Designing a Nanobody Against Ribonuclease VapC

A surface that mixes hydrocarbon, charge and exposed backbone poses a threefold problem: a binder must cover the nonpolar side chains, accommodate the charged ones, and replace the hydrogen bonds to water that it displaces. The site considered here, on the bacterial ribonuclease VapC, is such a surface, with leucine, valine, proline and phenylalanine lying beside an arginine and an aspartate.

The target sequence: MTEYLLDTNIWIGLARGEAGLQKRLQGLRVSQVHCCSVVRGELEFGARKSQRVEANLSGFARLLAPFDSAPFDDGAAARYGVIRAVLEAAGTPIGANDLMIAAVALARDWVVVSRNAREFIRVPGLRVEVW

The starting nanobody: QVQLQESGGGLVQAGDSLRLSCTTSGSDFSKYIFGWFRQAPGEEREFGASISVFGITNYADSVKGRFTISRDNAKNTVYLQMNSLKAEDTAVYYCAADGSISTTAPGNYAYWGQGTQVTVSS

Predicted structure:
Amino acid sequence: MTEYLLDTNIWIGLARGEAGLQKRLQGLRVSQVHCCSVVRGELEFGARKSQRVEANLSGFARLLAPFDSAPFDDGAAARYGVIRAVLEAAGTPIGANDLMIAAVALARDWVVVSRNAREFIRVPGLRVEVW
Amino acid sequence: QVQLQESGGGLVQAGDSLRLSCTTSGSDFSKYIFGWFRQAPGEEREFGASISVFGITNYADSVKGRFTISRDNAKNTVYLQMNSLKAEDTAVYYCAADGSISTTAPGNYAYWGQGTQVTVSS
């Protein structure tokens, strides 16, 4: 059964109630859909920079409550090192947070879902979907 | 692993309102979709309403505009507000739950309550 790690921009779209994203989740089980601590950090930052800090924090808390959030643990750290070495040797680095998100997904054999796969597709062995 | 118990049924007159409650026990209330189904004597169990893990609602045409499903994750409770009741709303009402993010199919619900009787007299 395929499992998905949703990038920050997907959670933002879901918080806005975008019907296309809800349709993509149709038929999936809650256990197939994941967040991670790096993504949560990006959502927290975005909410705290917004003009509606408390409303956005509460909204993300409610949205994320059904779903597990994977830590950046030692298994992810091992994948991070491999990915970073490969990407730097190839001259195609990606953003630091995207690198950590990719590492979590590789360690767990999850598909990364994003609105923009441009950086994620550079990661060897990572399965990526655009929703 | 989820146990469901309905309450709030009873005898009412046509045009009245009634609110059903479905209390859950066990863990992970927030991870479930919930639905209300109903079964009149001699009939098959029929979809009434559902509410997804995101709070998105769906209704059968026969109840749309009259019934409202809601959930309170803090109280582990699902509600069905039934307004403008008609004789044809007479049925046993069942609360159901499933681990899908979203489904409208009656056969996809894994967990069921025992039901509560609603009788609408004209």
């Amino acid at each position: 059964m395929t499992e998905y790690l949703l990038d920050t921009n997907i959670w933002i779209g879901l918080a806005r109630g975008e019907a296309g994203l809800q349709k993509r989740l149709q038929g999936l089980r809650v256990s197939q859909v994941h967040c991670c601590s790096v993504v949560r950090g990006e959502l927290e930052f975005g909410a705290r920079k917004s003009q509606r800090v408390e409303a956005n924090l509460s909204g993300f808390a409610r949205l994320l409550a059904p779903f597990d959030s994977a830590p950046f643990d030692d298994g992810a750290a091992a994948r991070y090192g491999v990915i970073r070495a490969v990407l730097e040797a190839a001259g195609t680095p990606i953003g630091a947070n995207d690198l950590m998100i990719a590492a979590v997904a590789l360690a767990r054999d999850w598909v990364v879902v994003s609105r923009n796969a441009r950086e994620f597709i550079r990661v060897p062995g990572l399965r990526v979907e655009v929703w | 692993q989820v146990q469901l118990q309905e309450s709030g049924g009873g005898l009412v007159q046509a045009g009245d309102s009634l609110r059903l409650s479905c209390t859950t026990s066990g863990s992970d209330f927030s991870k479930y979709i919930f639905g209300w189904f109903r079964q009149a004597p001699g009939e098959e169990r029929e979809f009434g309403a559902s509410i997804s893990v995101f709070g998105i609602t769906n209704y059968a045409d026969s109840v749309k505009g009259r019934f409202t499903i809601s959930r309170d994750n803090a109280k582990n409770t699902v509600y069905l507000q039934m307004n403008s009741l008609k004789a044809e709303d007479t049925a046993v009402y069942y609360c159901a739950a499933d681990g899908s993010i979203s489904t409208t199919a009656p056969g996809n619900y894994a967990y069921w309550g025992q039901g509560t009787q609603v009788t609408v007299s004209s």

Residues are numbered sequentially along each chain, not by an antibody scheme. All structures and outcomes are computed rather than measured, with binding judged by how a model scores the interface.

At the start, the binder's CDR1 loop sets Lys31 against target Val30, Pro66 and Asp68, while Phe54 in CDR2 rests on target Leu25, Leu63 and Phe67. CDR3 engages the target through Asp98, Gly99 and Ile101. Each variant is made from, and compared with, the best design so far. Substituted residues always belong to the binder.

(1) D98N and S102Y replace Asp98, which forms a salt bridge with target Arg29, and Ser102, which grazes target Gln26 and Gly27. Predicted affinity falls. The variant has no reliable docked position; losing the charge pair is a plausible cause, but the bulky tyrosine may contribute.

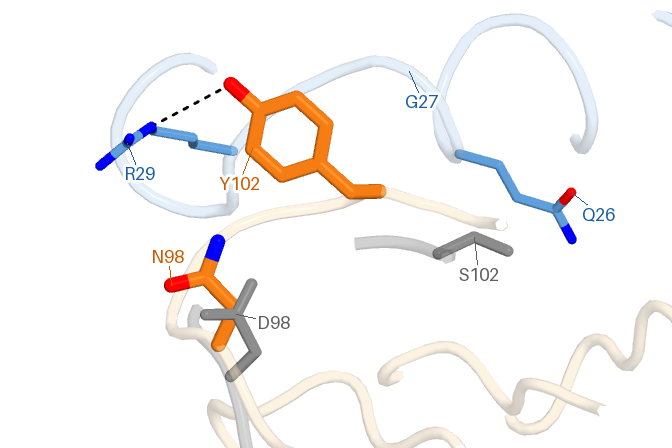
S102Y and D98N are shown with old side chains in gray, new ones in orange, and target Gln26, Gly27 and Arg29 in blue. In every panel, a dashed line is a polar contact in that particular model; a bond that most other predictions lack is treated as absent in the text.

(2) G99T, I101Y and S102V alter CDR3. Gly99 and Ile101 make backbone-to-backbone hydrogen bonds with target Val30 and Leu28, respectively. Ile101 also nestles against target Leu25, Leu28, Arg29 and Val30, while Ser102 is peripheral. The variant is inferior by the score. Its placement is uncertain, though three larger side chains may crowd a loop that runs close to the target backbone.

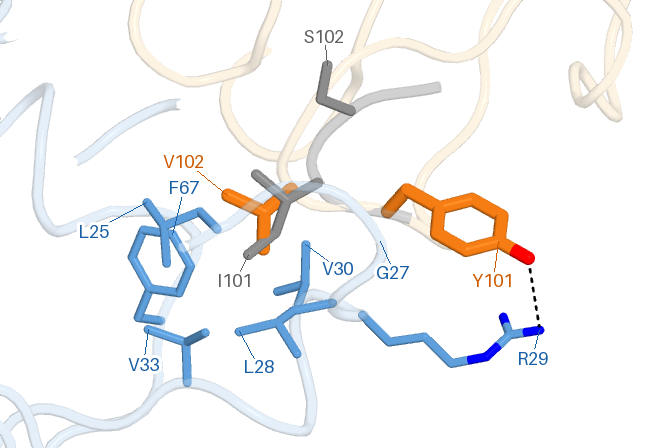
I101Y and S102V appear with target residues including Leu25, Leu28, Val30 and Phe67.

(3) D98P and S100L exchange the partner of target Arg29 and a serine that brushes target Leu28, Arg29 and Val30. The modelled interaction gets weaker, and no contacts can be assigned with confidence. Proline removes the charge and restricts the backbone, either of which could matter, as could the leucine.

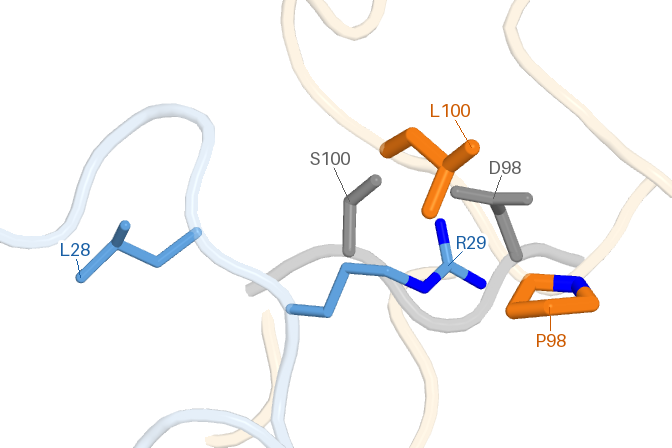
S100L and D98P are overlaid on the earlier design's pose beside target Leu28 and Arg29.

(4) K31F, I56R and I101V come together. Lys31 lies against target Val30 and Pro66 and pairs with Asp68, Ile56 just reaches target Gln22, and Ile101 covers the patch around target Leu25. The predicted effect is negative. Without a dependable structure, the loss of a salt bridge and some nonpolar surface is only a possible explanation.

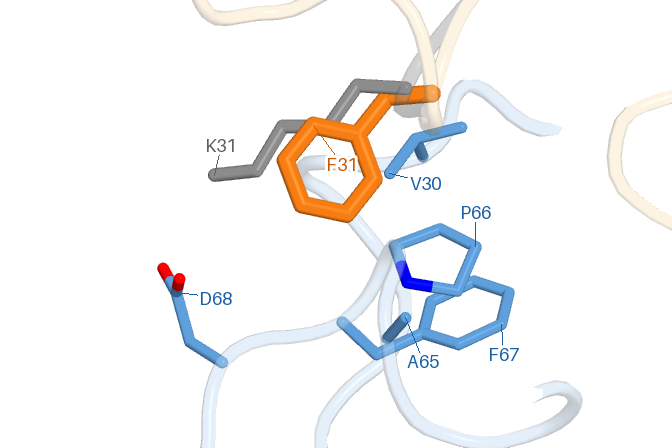
K31F is superimposed on the earlier pose near target Val30, Pro66 and Asp68.

(5) I56T and I101Y change the isoleucines by target Gln22 and Leu25, respectively. This variant is expected to be a weaker binder. The model cannot place it firmly, perhaps because a tyrosine ring fits poorly where Ile101 sat.

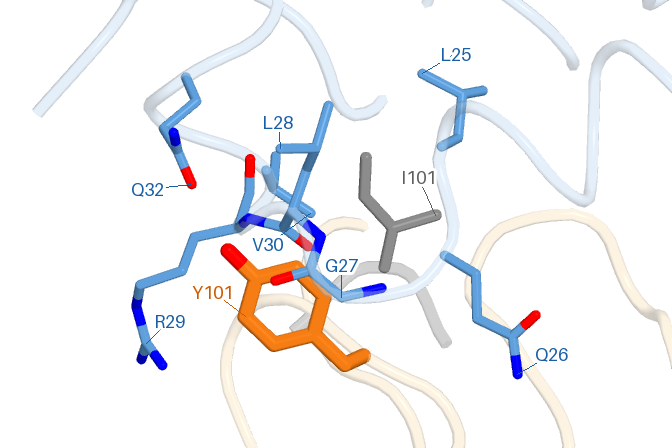
I101Y is laid onto the earlier pose with target Leu25 through Val30 and Gln32.

(6) S30G, S100G and S102A trim three serines that touch the target lightly: the first at Ala65 and Pro66, the others along Gln26 to Val30. Predicted affinity drops. No trustworthy pose emerges, and the faint original contacts do not explain the loss.

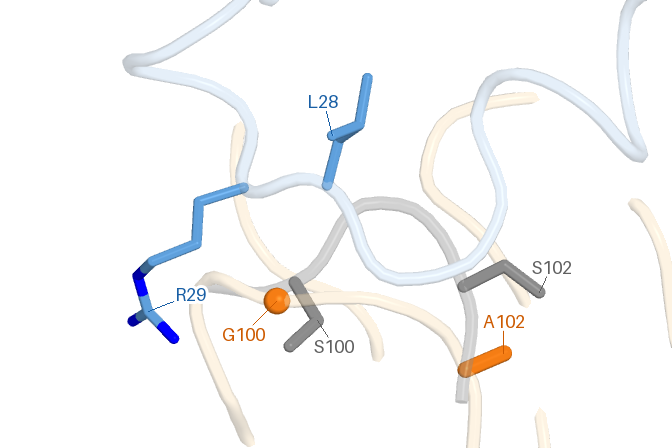
S100G and S102A are overlaid on the earlier pose next to target Leu28 and Arg29.

(7) I56N and I101Y again replace the residues by target Gln22 and Leu25. By the score the result is inferior, and its binding geometry is unresolved. Tyrosine at 101 is common to three weaker variants, which casts suspicion on it, although it is never tested alone.

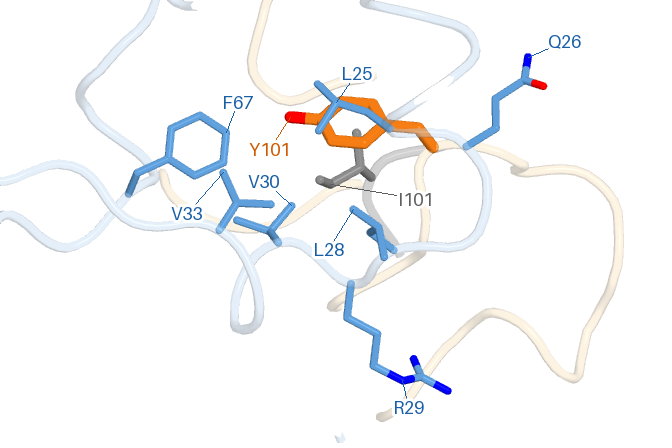
I101Y is shown among target residues including Leu25, Val30, Val33 and Phe67.

(8) I56V shortens the side chain that skims target Gln22. Predicted affinity is essentially unchanged, so the starting sequence remains the best design so far. Val56 makes the same glancing contact, suggesting that the extra carbon contributes little.

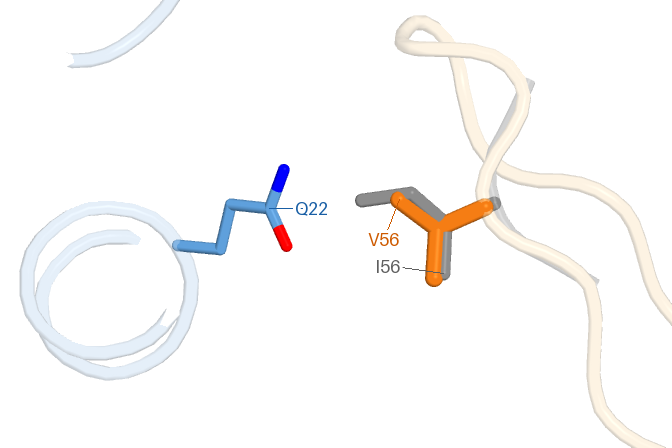
I56V appears beside target Gln22.

(9) S30R and S102G replace one serine at the edge of target Ala65 and Pro66 and another near target Gln26 and Gly27. The modelled interaction gets stronger, and both substitutions are kept. Arg30 now packs against target Ala65, while Gly102 only brushes Gln26. Arginine's long chain may add useful contact, or glycine may let CDR3 settle more comfortably.

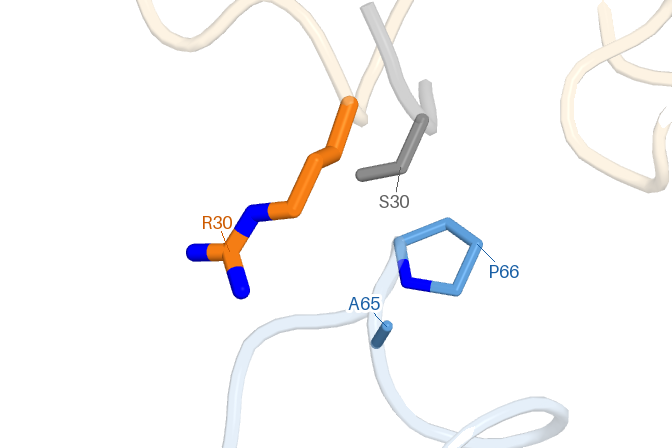
S30R is shown with target Ala65 and Pro66.

(10) P106S replaces a CDR3 proline that has no persistent contact with the target. Predicted affinity rises sharply, and the substitution is carried forward. Ser106 has no such contact either, so the effect is presumably indirect: removing proline's ring may free the loop to adopt a better binding shape.

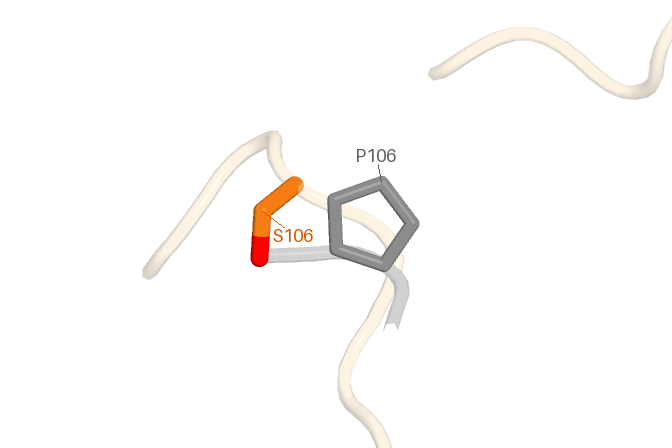
P106S is shown with no target residue close enough to draw.

(11) I33A shrinks a CDR1 residue that makes no steady contact with VapC. The variant is superior by the score and becomes the best design so far. Ala33 also stays off the target, but binder Phe54 regains the packing against target Leu25 that it had at the start. The smaller side chain may give the neighbouring loop room to adjust.

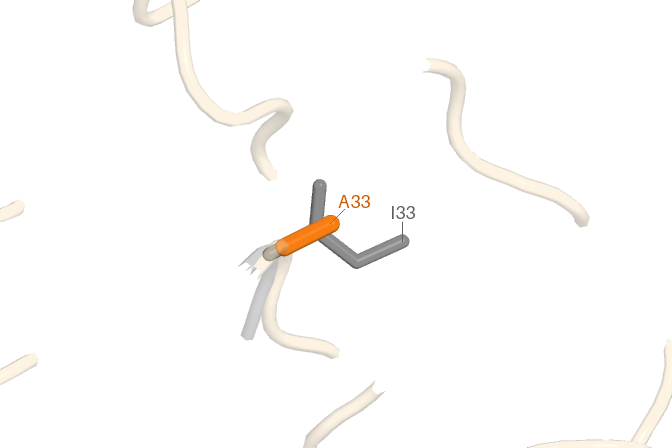
I33A appears without any nearby target residue.

(12) I101T acts on an isoleucine that by now contacts target Leu25, Leu28, Arg29, Val30, Val33 and Phe67. A weaker binder is expected, and Ile101 stays. Thr101 keeps the backbone bond and adds hydrogen bonds to the backbone of target Leu25 and Leu28, but packs only against Leu25, Val30 and Phe67. Binder Lys31 also loses target Pro66, and binder Ser100 loses a hydrogen bond to target Arg29. The new polar bonds apparently cannot repay the lost contacts and the cost of burying a hydroxyl group.

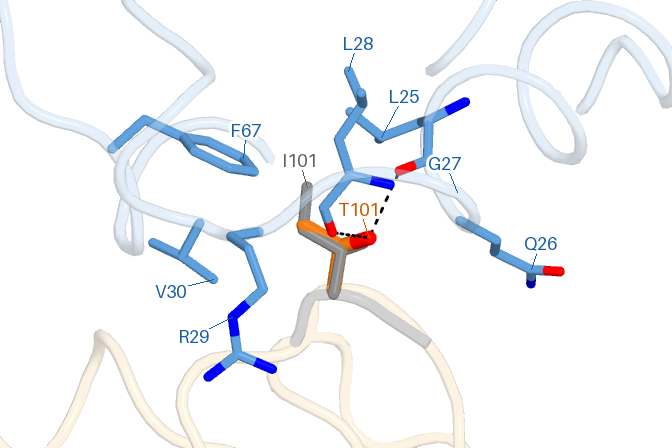
I101T is shown with target Leu25 through Val30 and Phe67.

(13) V53I, G99K and S100N alter a valine resting on target Pro66, the glycine bonded to target Val30, and a serine hydrogen-bonded to target Arg29. Predicted affinity falls steeply, and the variant is set aside. Yet both hydrogen bonds survive, Ile53 adds target Phe67, and binder Ile56 packs against target Gln22. These contacts do not explain the result. Lysine might strain the glycine position or be repelled by target Arg29, but its effect is not isolated.

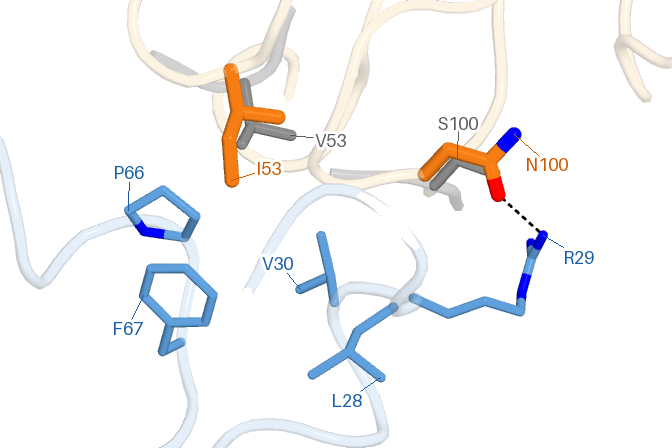
V53I and S100N appear with target Leu28, Arg29, Val30, Pro66 and Phe67.

(14) F29I in CDR1 joins T104I and N108D in CDR3, all at positions without lasting target contacts. The predicted effect is positive, and all three are retained. The new residues likewise make no steady contact. Loop shape or overall charge may be responsible, but no single substitution can be credited.

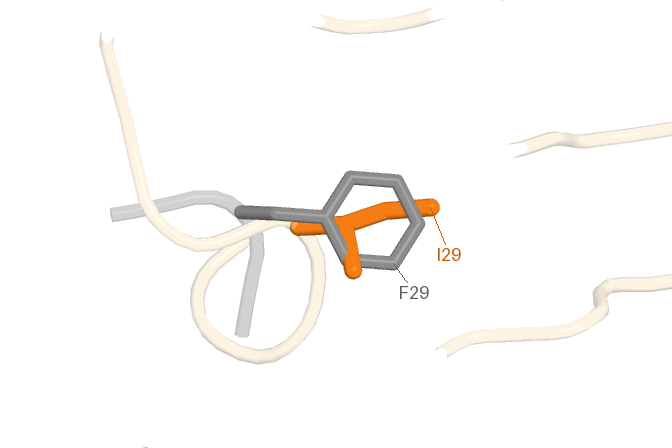
F29I is shown with no target residue in drawing range.

(15) K31R, I101V and I104E are combined. At this stage Lys31 lies on target Val30 and Pro66, Ile101 contacts target Leu25, Gln26, Leu28, Arg29, Val30 and Phe67, and Ile104 has no regular partner. The modelled interaction weakens, so none is kept. Arg31 gains a salt bridge with target Asp68 and a hydrogen bond to the Pro66 backbone, while Glu104 stays off the target. Val101 holds its backbone bond but gives up packing against target Gln26, Leu28 and Arg29. That loss may outweigh the polar gains, in keeping with the threonine result.

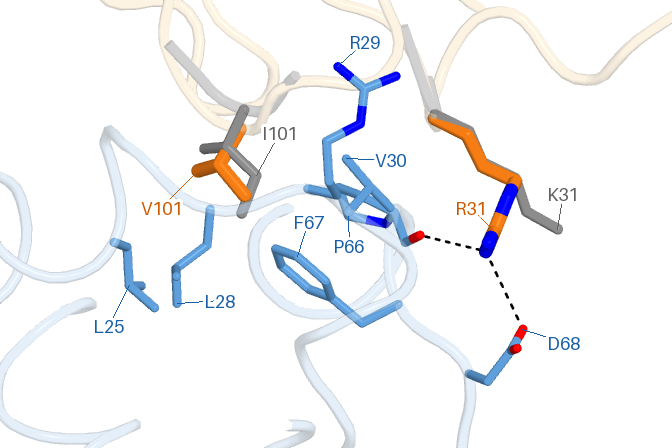
I101V and K31R are shown with target residues including Leu25, Val30, Pro66 and Asp68.

(16) N58T and S100A replace a CDR2 asparagine with no stable target contact and the serine that hydrogen-bonds to target Arg29. Predicted affinity rises, and both are adopted. Thr58 remains off the target, and Ala100 merely grazes target Leu28, Arg29 and Val30. The serine's hydrogen bond thus seems dispensable here, although the contacts do not reveal the source of the gain.

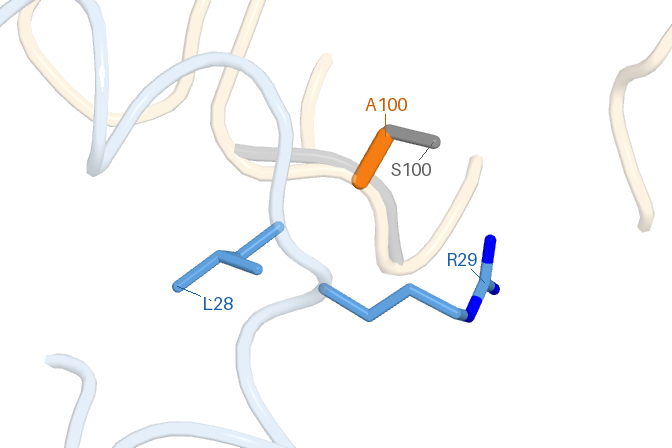
S100A appears beside target Leu28 and Arg29.

Variant 16 is the best design overall, carrying F29I, S30R, I33A, N58T, S100A, S102G, T104I, P106S and N108D. Its interface is modelled with confidence, and it is expected to be a far stronger binder than the starting nanobody.

The final sequence: QVQLQESGGGLVQAGDSLRLSCTTSGSDIRKYAFGWFRQAPGEEREFGASISVFGITTYADSVKGRFTISRDNAKNTVYLQMNSLKAEDTAVYYCAADGAIGTIASGDYAYWGQGTQVTVSS

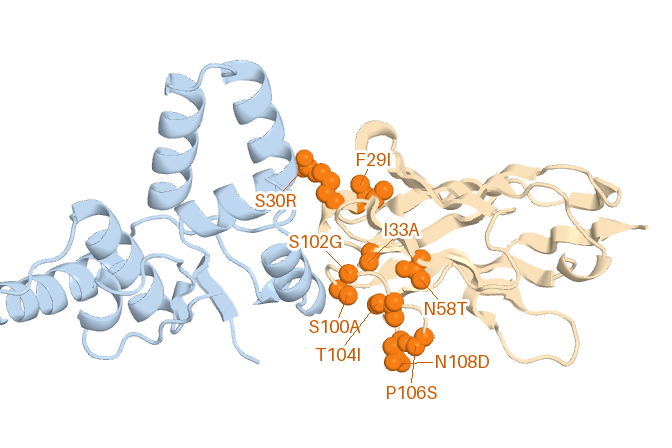
The final complex shows the target in pale blue and the binder in pale orange, with side chains that differ from the start as orange spheres.

The predictions favor a binder that covers this target's nonpolar patch while pairing with its exposed backbone. Binder Ile101 supplies a branched hydrocarbon against target Leu25, Leu28, Val30 and Phe67, and binder Phe54 lays an aromatic ring on target Leu25, Leu63 and Phe67. The binder's compact Val53 and long Arg30 cover target Pro66 and Ala65, respectively. The backbones of binder Gly99, Ile101 and Gly102 bond to those of target Val30, Leu28 and Gln26. Complementary charges complete the interface, with binder Asp98 facing target Arg29 and binder Lys31 facing target Asp68.

Around these contacts, the predictions favor small residues at binder positions 33, 99, 100 and 102, and serine over proline at 106. They disfavor threonine at 101. Less certainly, because the evidence comes from combined substitutions, they also argue against tyrosine or valine at 101, enlarging Gly99, and removing the charge at 31 or 98.